User: What surface of Salvator merianae interleukin-1 does this antibody Fv cover?

Target: MESHKEIVDEKLEHLFKHFHEPAGREELLHEPWLYQIWDINQKFLFLKNDVLIAEPLNSNTGDLITLVPNRCIKQTNEKIFPIFMGSQDETQTLCCEDSGSGQPNLKFVKEHIMSLYKECQECKKFTFYAKSEGSKETCSFESAEFPGWFLSTSSESSKPVGLSHQGGADITLFYFEEKKQL

Starting Fv: VH: QVQLQESGPGLVKPSETLSLTCTVSGGSLSGAKWSWIRQPPGKGLEWIGYIDYSGYTVYNPSLKSRVTISVDTAKNQFSLNLNSVTAADTAVYYCARAAYPYRKSSPRDRGIDVWGQGTPVTVSS VL: DIVMTQSPLSLPVTPGEPASMSCRSSQSLLGYNDINYLDWYLQKPGQSPQLLIYLNSKRASGVSDRFSGSGSGTNFTLKISRVEAEDVGVYYCMQTLLYPRTFGPGTKVDIK

Backbone model:
Amino acid sequence: MESHKEIVDEKLEHLFKHFHEPAGREELLHEPWLYQIWDINQKFLFLKNDVLIAEPLNSNTGDLITLVPNRCIKQTNEKIFPIFMGSQDETQTLCCEDSGSGQPNLKFVKEHIMSLYKECQECKKFTFYAKSEGSKETCSFESAEFPGWFLSTSSESSKPVGLSHQGGADITLFYFEEKKQL
Amino acid sequence: QVQLQESGPGLVKPSETLSLTCTVSGGSLSGAKWSWIRQPPGKGLEWIGYIDYSGYTVYNPSLKSRVTISVDTAKNQFSLNLNSVTAADTAVYYCARAAYPYRKSSPRDRGIDVWGQGTPVTVSS
Amino acid sequence: DIVMTQSPLSLPVTPGEPASMSCRSSQSLLGYNDINYLDWYLQKPGQSPQLLIYLNSKRASGVSDRFSGSGSGTNFTLKISRVEAEDVGVYYCMQTLLYPRTFGPGTKVDIK
């Protein structure tokens, strides 16, 4: 069965349950889990020159994104999952920051995703709330630092991923699938 | 073609610091976990830790209080310091590459795929 | 730490015949993506270890198809379909599920 047919709640519950399972011993660490992420218009996320771009998948050329639980934000709603999102090599983490224009910016910064996990700080500027939305198979990623702003892609191909309010022209619903090592 | 070479003194006195350097040639430091592994005489392998290009480290808890791994990107090198050595630290020390499944065209995670030749270190008075 | 054990510790072999050795882990190495996080390494006499098998069943570049890995969970097997003189050395398994990475004690393969 294709993993994108699984429901979002189950995939996120699986991540949170099993990524933390040896968490009682801080020295025993899992590798971050790697995911392919694409929007509902089948545009996949790629990292080009430190900028996250959404475009149709070209064969096996897509980038993988690390998803790591933010274990230091308490889940008061079992259906909302606080996470960090990072580069495949773990060395950069997506950050939401004030642009000075009243709209937040999205960018990768040189912050190791596992350093964020280990430090156990709220780190809201690096945190997204993942939850099932639109359907059982689609997910939204809301910025914890900027409530009401969501990870988004343009309706046009090959444009930077950004942050947008829901219900506009930009796409805020995504599929994701853990990629097995082959 | 990536190659690794260890360098450093082969004899260290007890209580002193063991310092080794691994020189990486034929490739970049990015996209891999640059690792140290040791092997006491006639015994098996012990994983010490790794560093990546960003300077992030993971250490074996058994050695964490004494070990430091560092990276020098200008020299394309990474290094091991092990403090307060005893005879139990006598071993052959290997530097090694653990590949990430990181590049667009691969490689996928393929284990510890490149090893240095190893450098013997004796801890003795 | 995940404890790795290997059996036998010494394995006398005859060239041309098959050989097999086992690796066991103190906890399952089966990841949530259905991949077993186990590698096999060969250390020939006087040499550095070399990767043979990664992720339980994948042969490293340049490794003979005489070598195969199998098993799942806590029990793993390395097989050599036809032993050659060059196969002499110590075979180590290593788990790659968690840090610290941990090796088994090795199986020493010698010609009878």

Expert: It covers mostly loops, with helices at the edges. Numbering each chain sequentially, the target's Glu31 forms salt bridges with VH Lys33 and VL Arg101. The VH loops reach target residues 88 to 91 and 112 to 118, while VL meets the helix around His18 and the tail from Lys180 to Leu182. All structures and binding effects discussed here come from computation rather than measurement.

User: What does VL N33S do?

Expert: The modelled interface improves, making this the current lead. Asn33 in CDR-L1 only rested against the target's Lys180. Serine keeps that contact and adds hydrogen bonds to Glu178 and, through the backbone, to Lys180. The pose also shifts, bringing VH Tyr102 onto the target's tail and taking VL Ile35 off Gln181, so the new bonds may be only part of the reason.

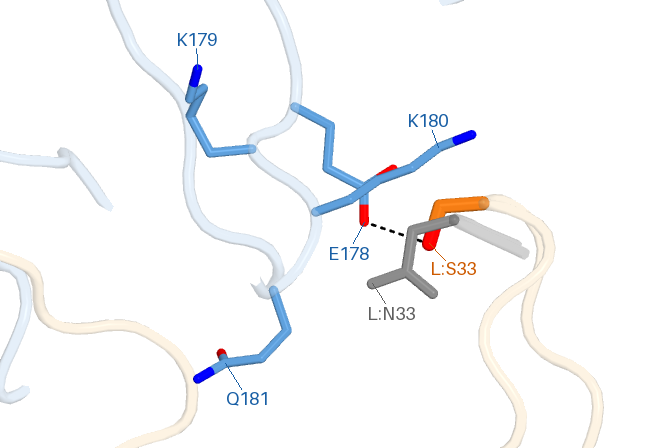
VL N33S near target Glu178, Lys180 and Gln181, with the old side chain gray, the new one orange and target residues blue. Throughout, dashed lines are the polar contacts of just the one model drawn; only those that persist from model to model count as bonds in the text.

User: How about VH S54D/Y100H?

Expert: The modelled interface deteriorates sharply, and no reliable binding position emerges. In the lead, Ser54 in CDR-H2 touches the target's Thr91, and Tyr100 in CDR-H3 lies against Gln88 and Asp89. Aspartate may be repelled by this acidic loop, and histidine offers less surface than tyrosine, but the two effects cannot be separated.

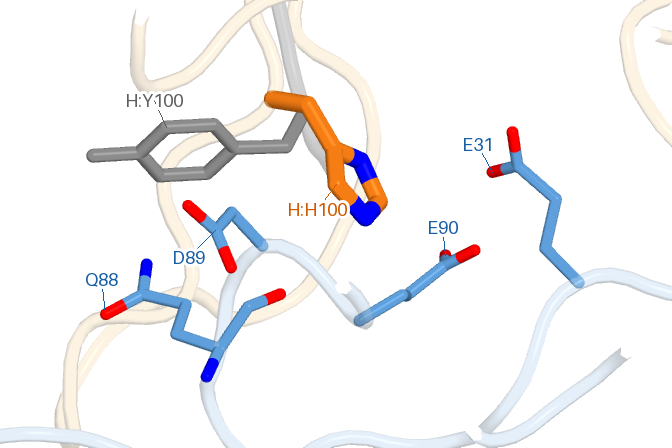
VH Y100H overlaid on the earlier pose, near target Gln88, Asp89 and Glu90.

User: And VH D109R/VL G31E?

Expert: This brings a large improvement in the modelled interface and becomes the current lead. Neither old residue held a steady contact. Now VH Arg109 in CDR-H3 rests against the target's Glu31, and VL Glu31 in CDR-L1 hydrogen-bonds to the target's His18. Positive charge plausibly suits the former site, and a hydrogen-bond acceptor the latter, though the pair shares the credit. The gain comes despite a shift in pose that costs VH Tyr102 its tail contacts and VL Ser33 its bond to Glu178.

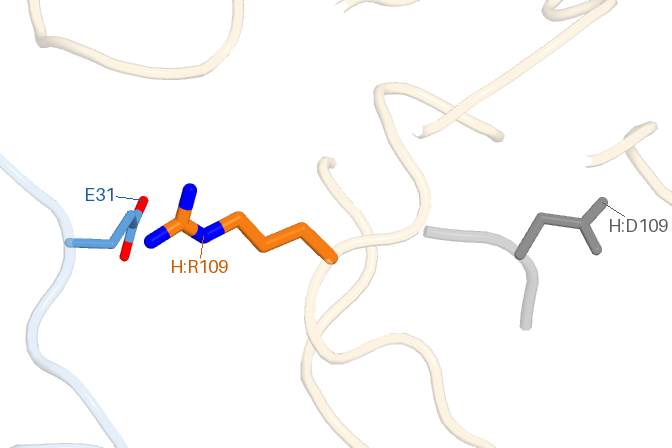
VH D109R beside target Glu31, with the old binder overlaid on the new pose.

User: What happens with VH R108N?

Expert: The modelled interface is essentially unchanged, so the lead stays. Arg108 in CDR-H3 only grazes the target's Gln181, and asparagine grazes Gln181 and Leu182. Neighbouring VH Pro107 and Arg109 gain backbone hydrogen bonds to Gln181 without net benefit. The charge at this position appears dispensable.

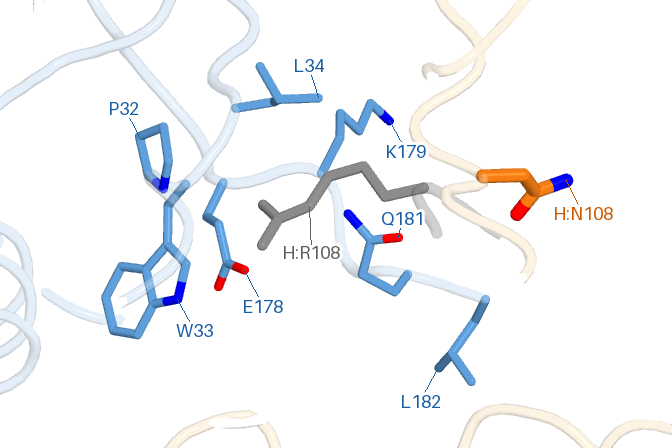
VH R108N with target residues including Leu34, Gln181 and Leu182.

User: What about VH R103Q/VL L97N/L98Y?

Expert: The modelled interface deteriorates. VH Arg103 brushes the target's Gln88, whereas glutamine finds no steady partner. In CDR-L3, both leucines sit against the target's His30. Asn97 only skims Leu29 and His30, while Tyr98 keeps His30 and adds Leu28. Losing nonpolar packing at 97 could matter, but any of these mutations may contribute.

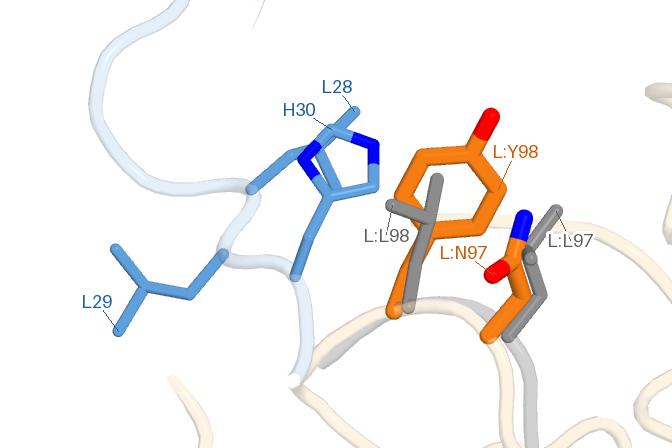
VL L97N/L98Y beside target Leu28, Leu29 and His30.

User: How does VL Y99N fare?

Expert: It makes the modelled interface deteriorate. Tyr99 in CDR-L3 lies against the target's Leu29 and Glu31, hydrogen-bonds to Glu31, and pairs backbone to backbone with Leu29. Asparagine loses all of this and just brushes residues 26 to 28. VH Val58 also leaves Leu29, though VH Tyr102 gains contact with Asp89. The site seems to favor tyrosine's combination of a broad ring and a far-reaching hydroxyl.

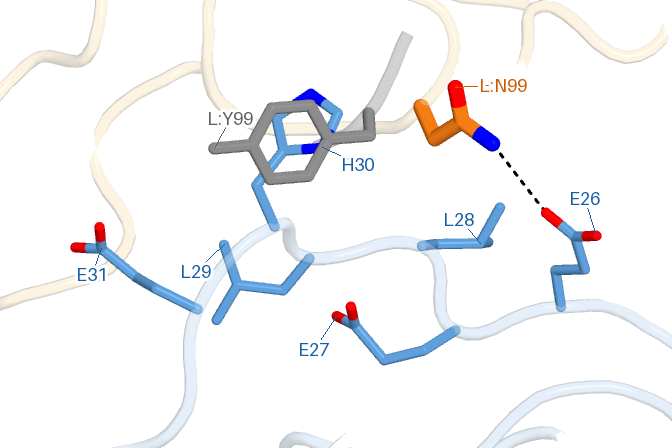
VL Y99N along the target loop from Glu26 to Glu31.

User: What comes of VH Y56S/VL E31F?

Expert: A steep deterioration of the modelled interface, with no dependable pose. In the lead, VH Tyr56 in CDR-H2 spreads across the target's His112, Met114, Ser115 and Lys118, a patch serine is probably too small to cover. Phenylalanine at VL 31 cannot make glutamate's hydrogen bond to His18. Either loss, or both, could be responsible.

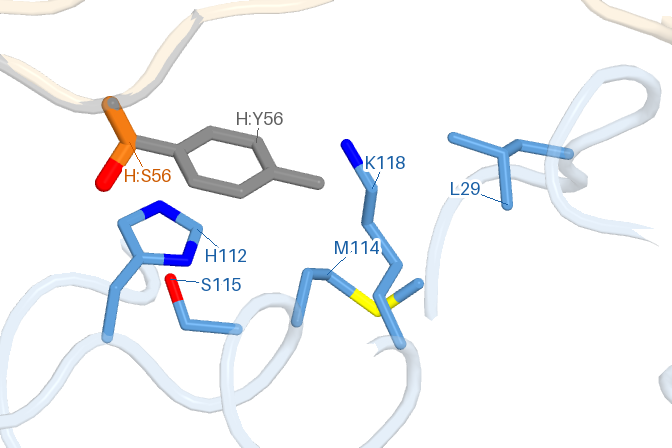
VH Y56S overlaid on the earlier pose, near target His112, Met114, Ser115 and Lys118.

User: And VL L98F?

Expert: Here the modelled interface deteriorates. Like tyrosine before it, phenylalanine keeps leucine's contact with the target's His30 and adds Leu28, so the contacts do not explain the decline. Both candidates with a ring here fall behind, suggesting that leucine's shape fits better.

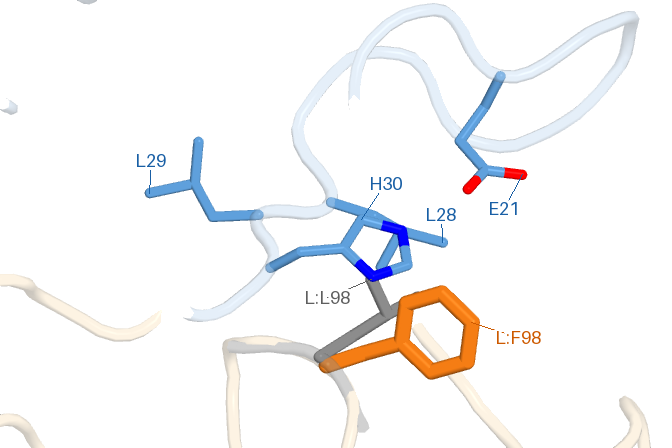
VL L98F near target Leu28, Leu29 and His30.

User: What does VH S106N/R109G do?

Expert: The modelled interface deteriorates with this pair of CDR-H3 mutations. Ser106 has no steady partner, and asparagine hardly reaches the target's Leu182. Glycine gives up Arg109's contact with the target's Glu31 and may loosen the loop. Elsewhere, VL Ile35 gains Lys180, but VH Tyr53 loses its hydrogen bond to Asp89 and VL Leu97 leaves His30. Removing arginine is a plausible cause, though it is not isolated.

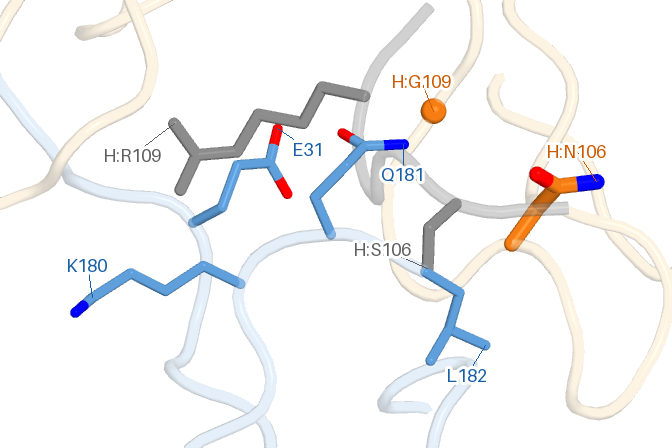
VH S106N/R109G with target Glu31, Lys180, Gln181 and Leu182.

User: How about VL E31N?

Expert: The modelled interface deteriorates greatly. Glutamate's hydrogen bond to the target's His18 disappears, asparagine makes no steady contact, and VL Leu97 slips off His30. As a lone mutation, this shows that VL Glu31 matters in the predictions. Its reach and negative charge probably suit the histidine, and glycine, phenylalanine and asparagine all lack that combination.

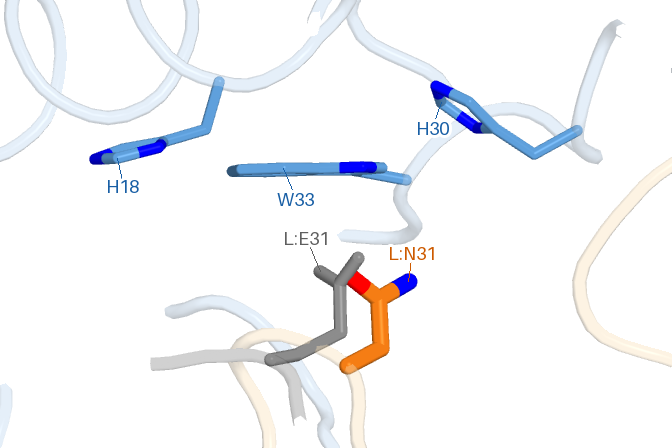
VL E31N near target His18, His30 and Trp33.

User: What about VH Y56N/R108Y?

Expert: There is a severe deterioration of the modelled interface, leaving no trustworthy pose. Asparagine lacks the ring that Tyr56 lays over the target's His112, Met114, Ser115 and Lys118. Arg108 has only a glancing contact with Gln181 and tolerated asparagine, which points toward position 56, although a bulky tyrosine at 108 could do its own harm.

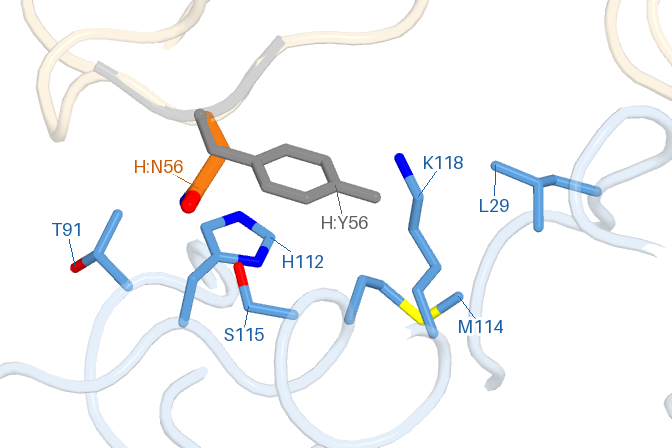
VH Y56N overlaid on the earlier pose, with target residues including His112, Met114 and Lys118.

User: And VH Y56N/VL Y99V?

Expert: The modelled interface deteriorates heavily, and the binder cannot be placed with confidence. This removes both the ring covering the target's Met114 patch and the tyrosine that holds its Leu29 and Glu31. Valine has no hydroxyl to offer that glutamate. Every candidate lacking VH Tyr56 does very poorly, though each carries another mutation too.

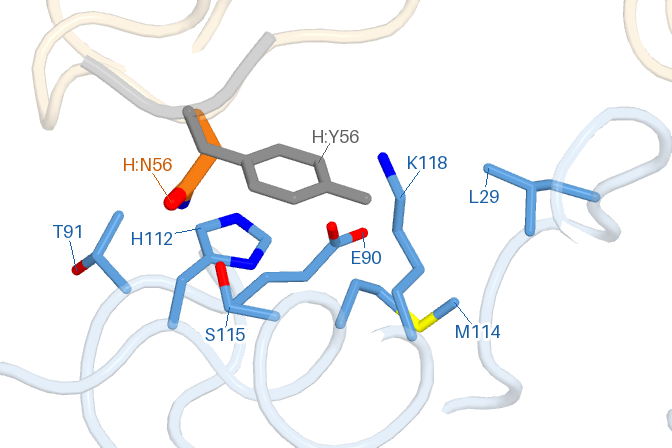
VH Y56N overlaid on the earlier pose, with target residues including Leu29, Thr91 and Met114.

User: How does VH P107S/R108N/VL S33N fare?

Expert: The modelled interface improves, and this candidate becomes the current lead. In VH, Ser107 gives up proline's contact with the target's Gln181, while Asn108 settles against Leu182. In VL, Ser33 touched only Lys180, but the restored asparagine packs against Trp33, Glu178 and Lys180 and hydrogen-bonds to the latter two. VL Glu31 adds packing on His18 and Trp33, and VH Arg103 reaches Asp63. Meanwhile, VH Tyr53 loses its bond to Asp89, VH Arg109 leaves the target's Glu31, and VL Leu97 leaves His30.

R108N alone was neutral, so the gain probably involves the other mutations or the combination. Serine beat asparagine at VL 33 earlier, which suggests that the better residue depends on its surroundings. Both gains at this position come with a bond to Glu178.

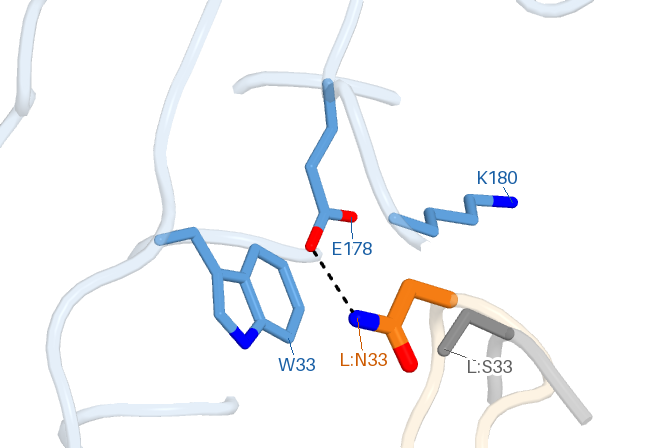
VL S33N beside target Trp33, Glu178 and Lys180.

User: What does VH R103H do?

Expert: The modelled interface holds about level, and the lead is kept. Arg103 in CDR-H3 forms a salt bridge with the target's Asp63, whereas histidine just skims residues 61 to 63. VH Tyr100 gains contact with Glu90. Either that compensates, or the salt bridge contributes little.

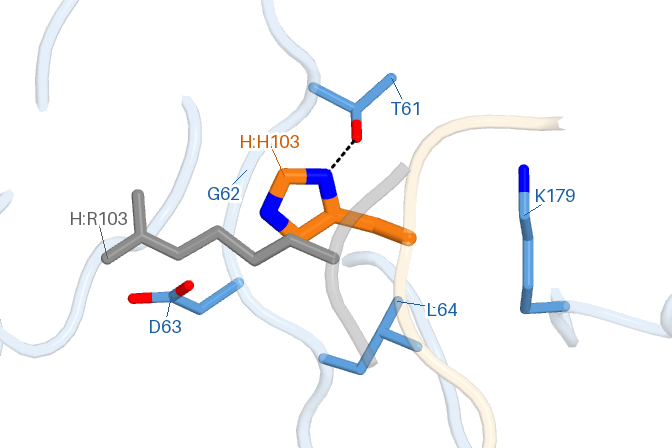
VH R103H near target Thr61, Gly62 and Asp63.

User: Which design is best overall, and what does this target want from a binder?

Expert: The best carries VH P107S/R108N/D109R/VL G31E, with VL 33 back to asparagine. Its modelled interface is confidently placed and far better than the starting one.

Final Fv: VH: QVQLQESGPGLVKPSETLSLTCTVSGGSLSGAKWSWIRQPPGKGLEWIGYIDYSGYTVYNPSLKSRVTISVDTAKNQFSLNLNSVTAADTAVYYCARAAYPYRKSSSNRRGIDVWGQGTPVTVSS VL: DIVMTQSPLSLPVTPGEPASMSCRSSQSLLEYNDINYLDWYLQKPGQSPQLLIYLNSKRASGVSDRFSGSGSGTNFTLKISRVEAEDVGVYYCMQTLLYPRTFGPGTKVDIK

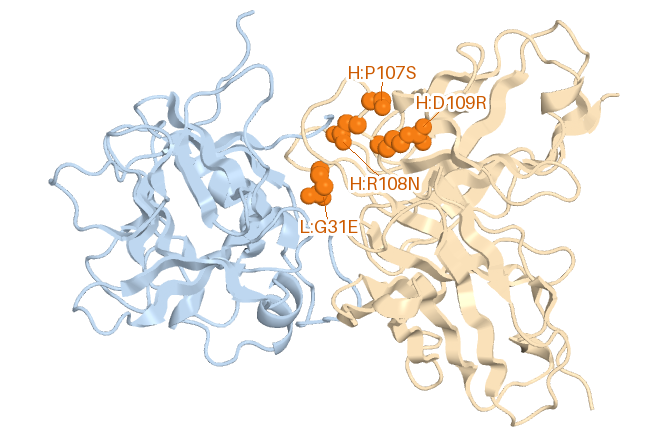
The whole final complex, with the target pale blue, the binder pale orange and side chains that differ from the start as orange spheres.

The predictions most clearly favor glutamate at VL 31, facing the target's His18, and tyrosine at VL 99, against the target's Leu29 and Glu31. They also favor leucine at VL 98 beside His30, and a small polar residue at VL 33 able to bond with Glu178 and Lys180. Combined mutations support keeping VH Tyr56 over the Met114 patch and, less firmly, VH Ser54, Tyr100 and Arg109. VH Lys33 and VL Arg101 supply positive charge to the target's Glu31 in both the starting and final models, though neither is varied.

VH 103 and 108 appear more forgiving, accepting histidine and asparagine respectively. The predictions argue against shrinking the tyrosines at VH 56 and VL 99, placing a ring at VL 98, or removing the carboxylate at VL 31.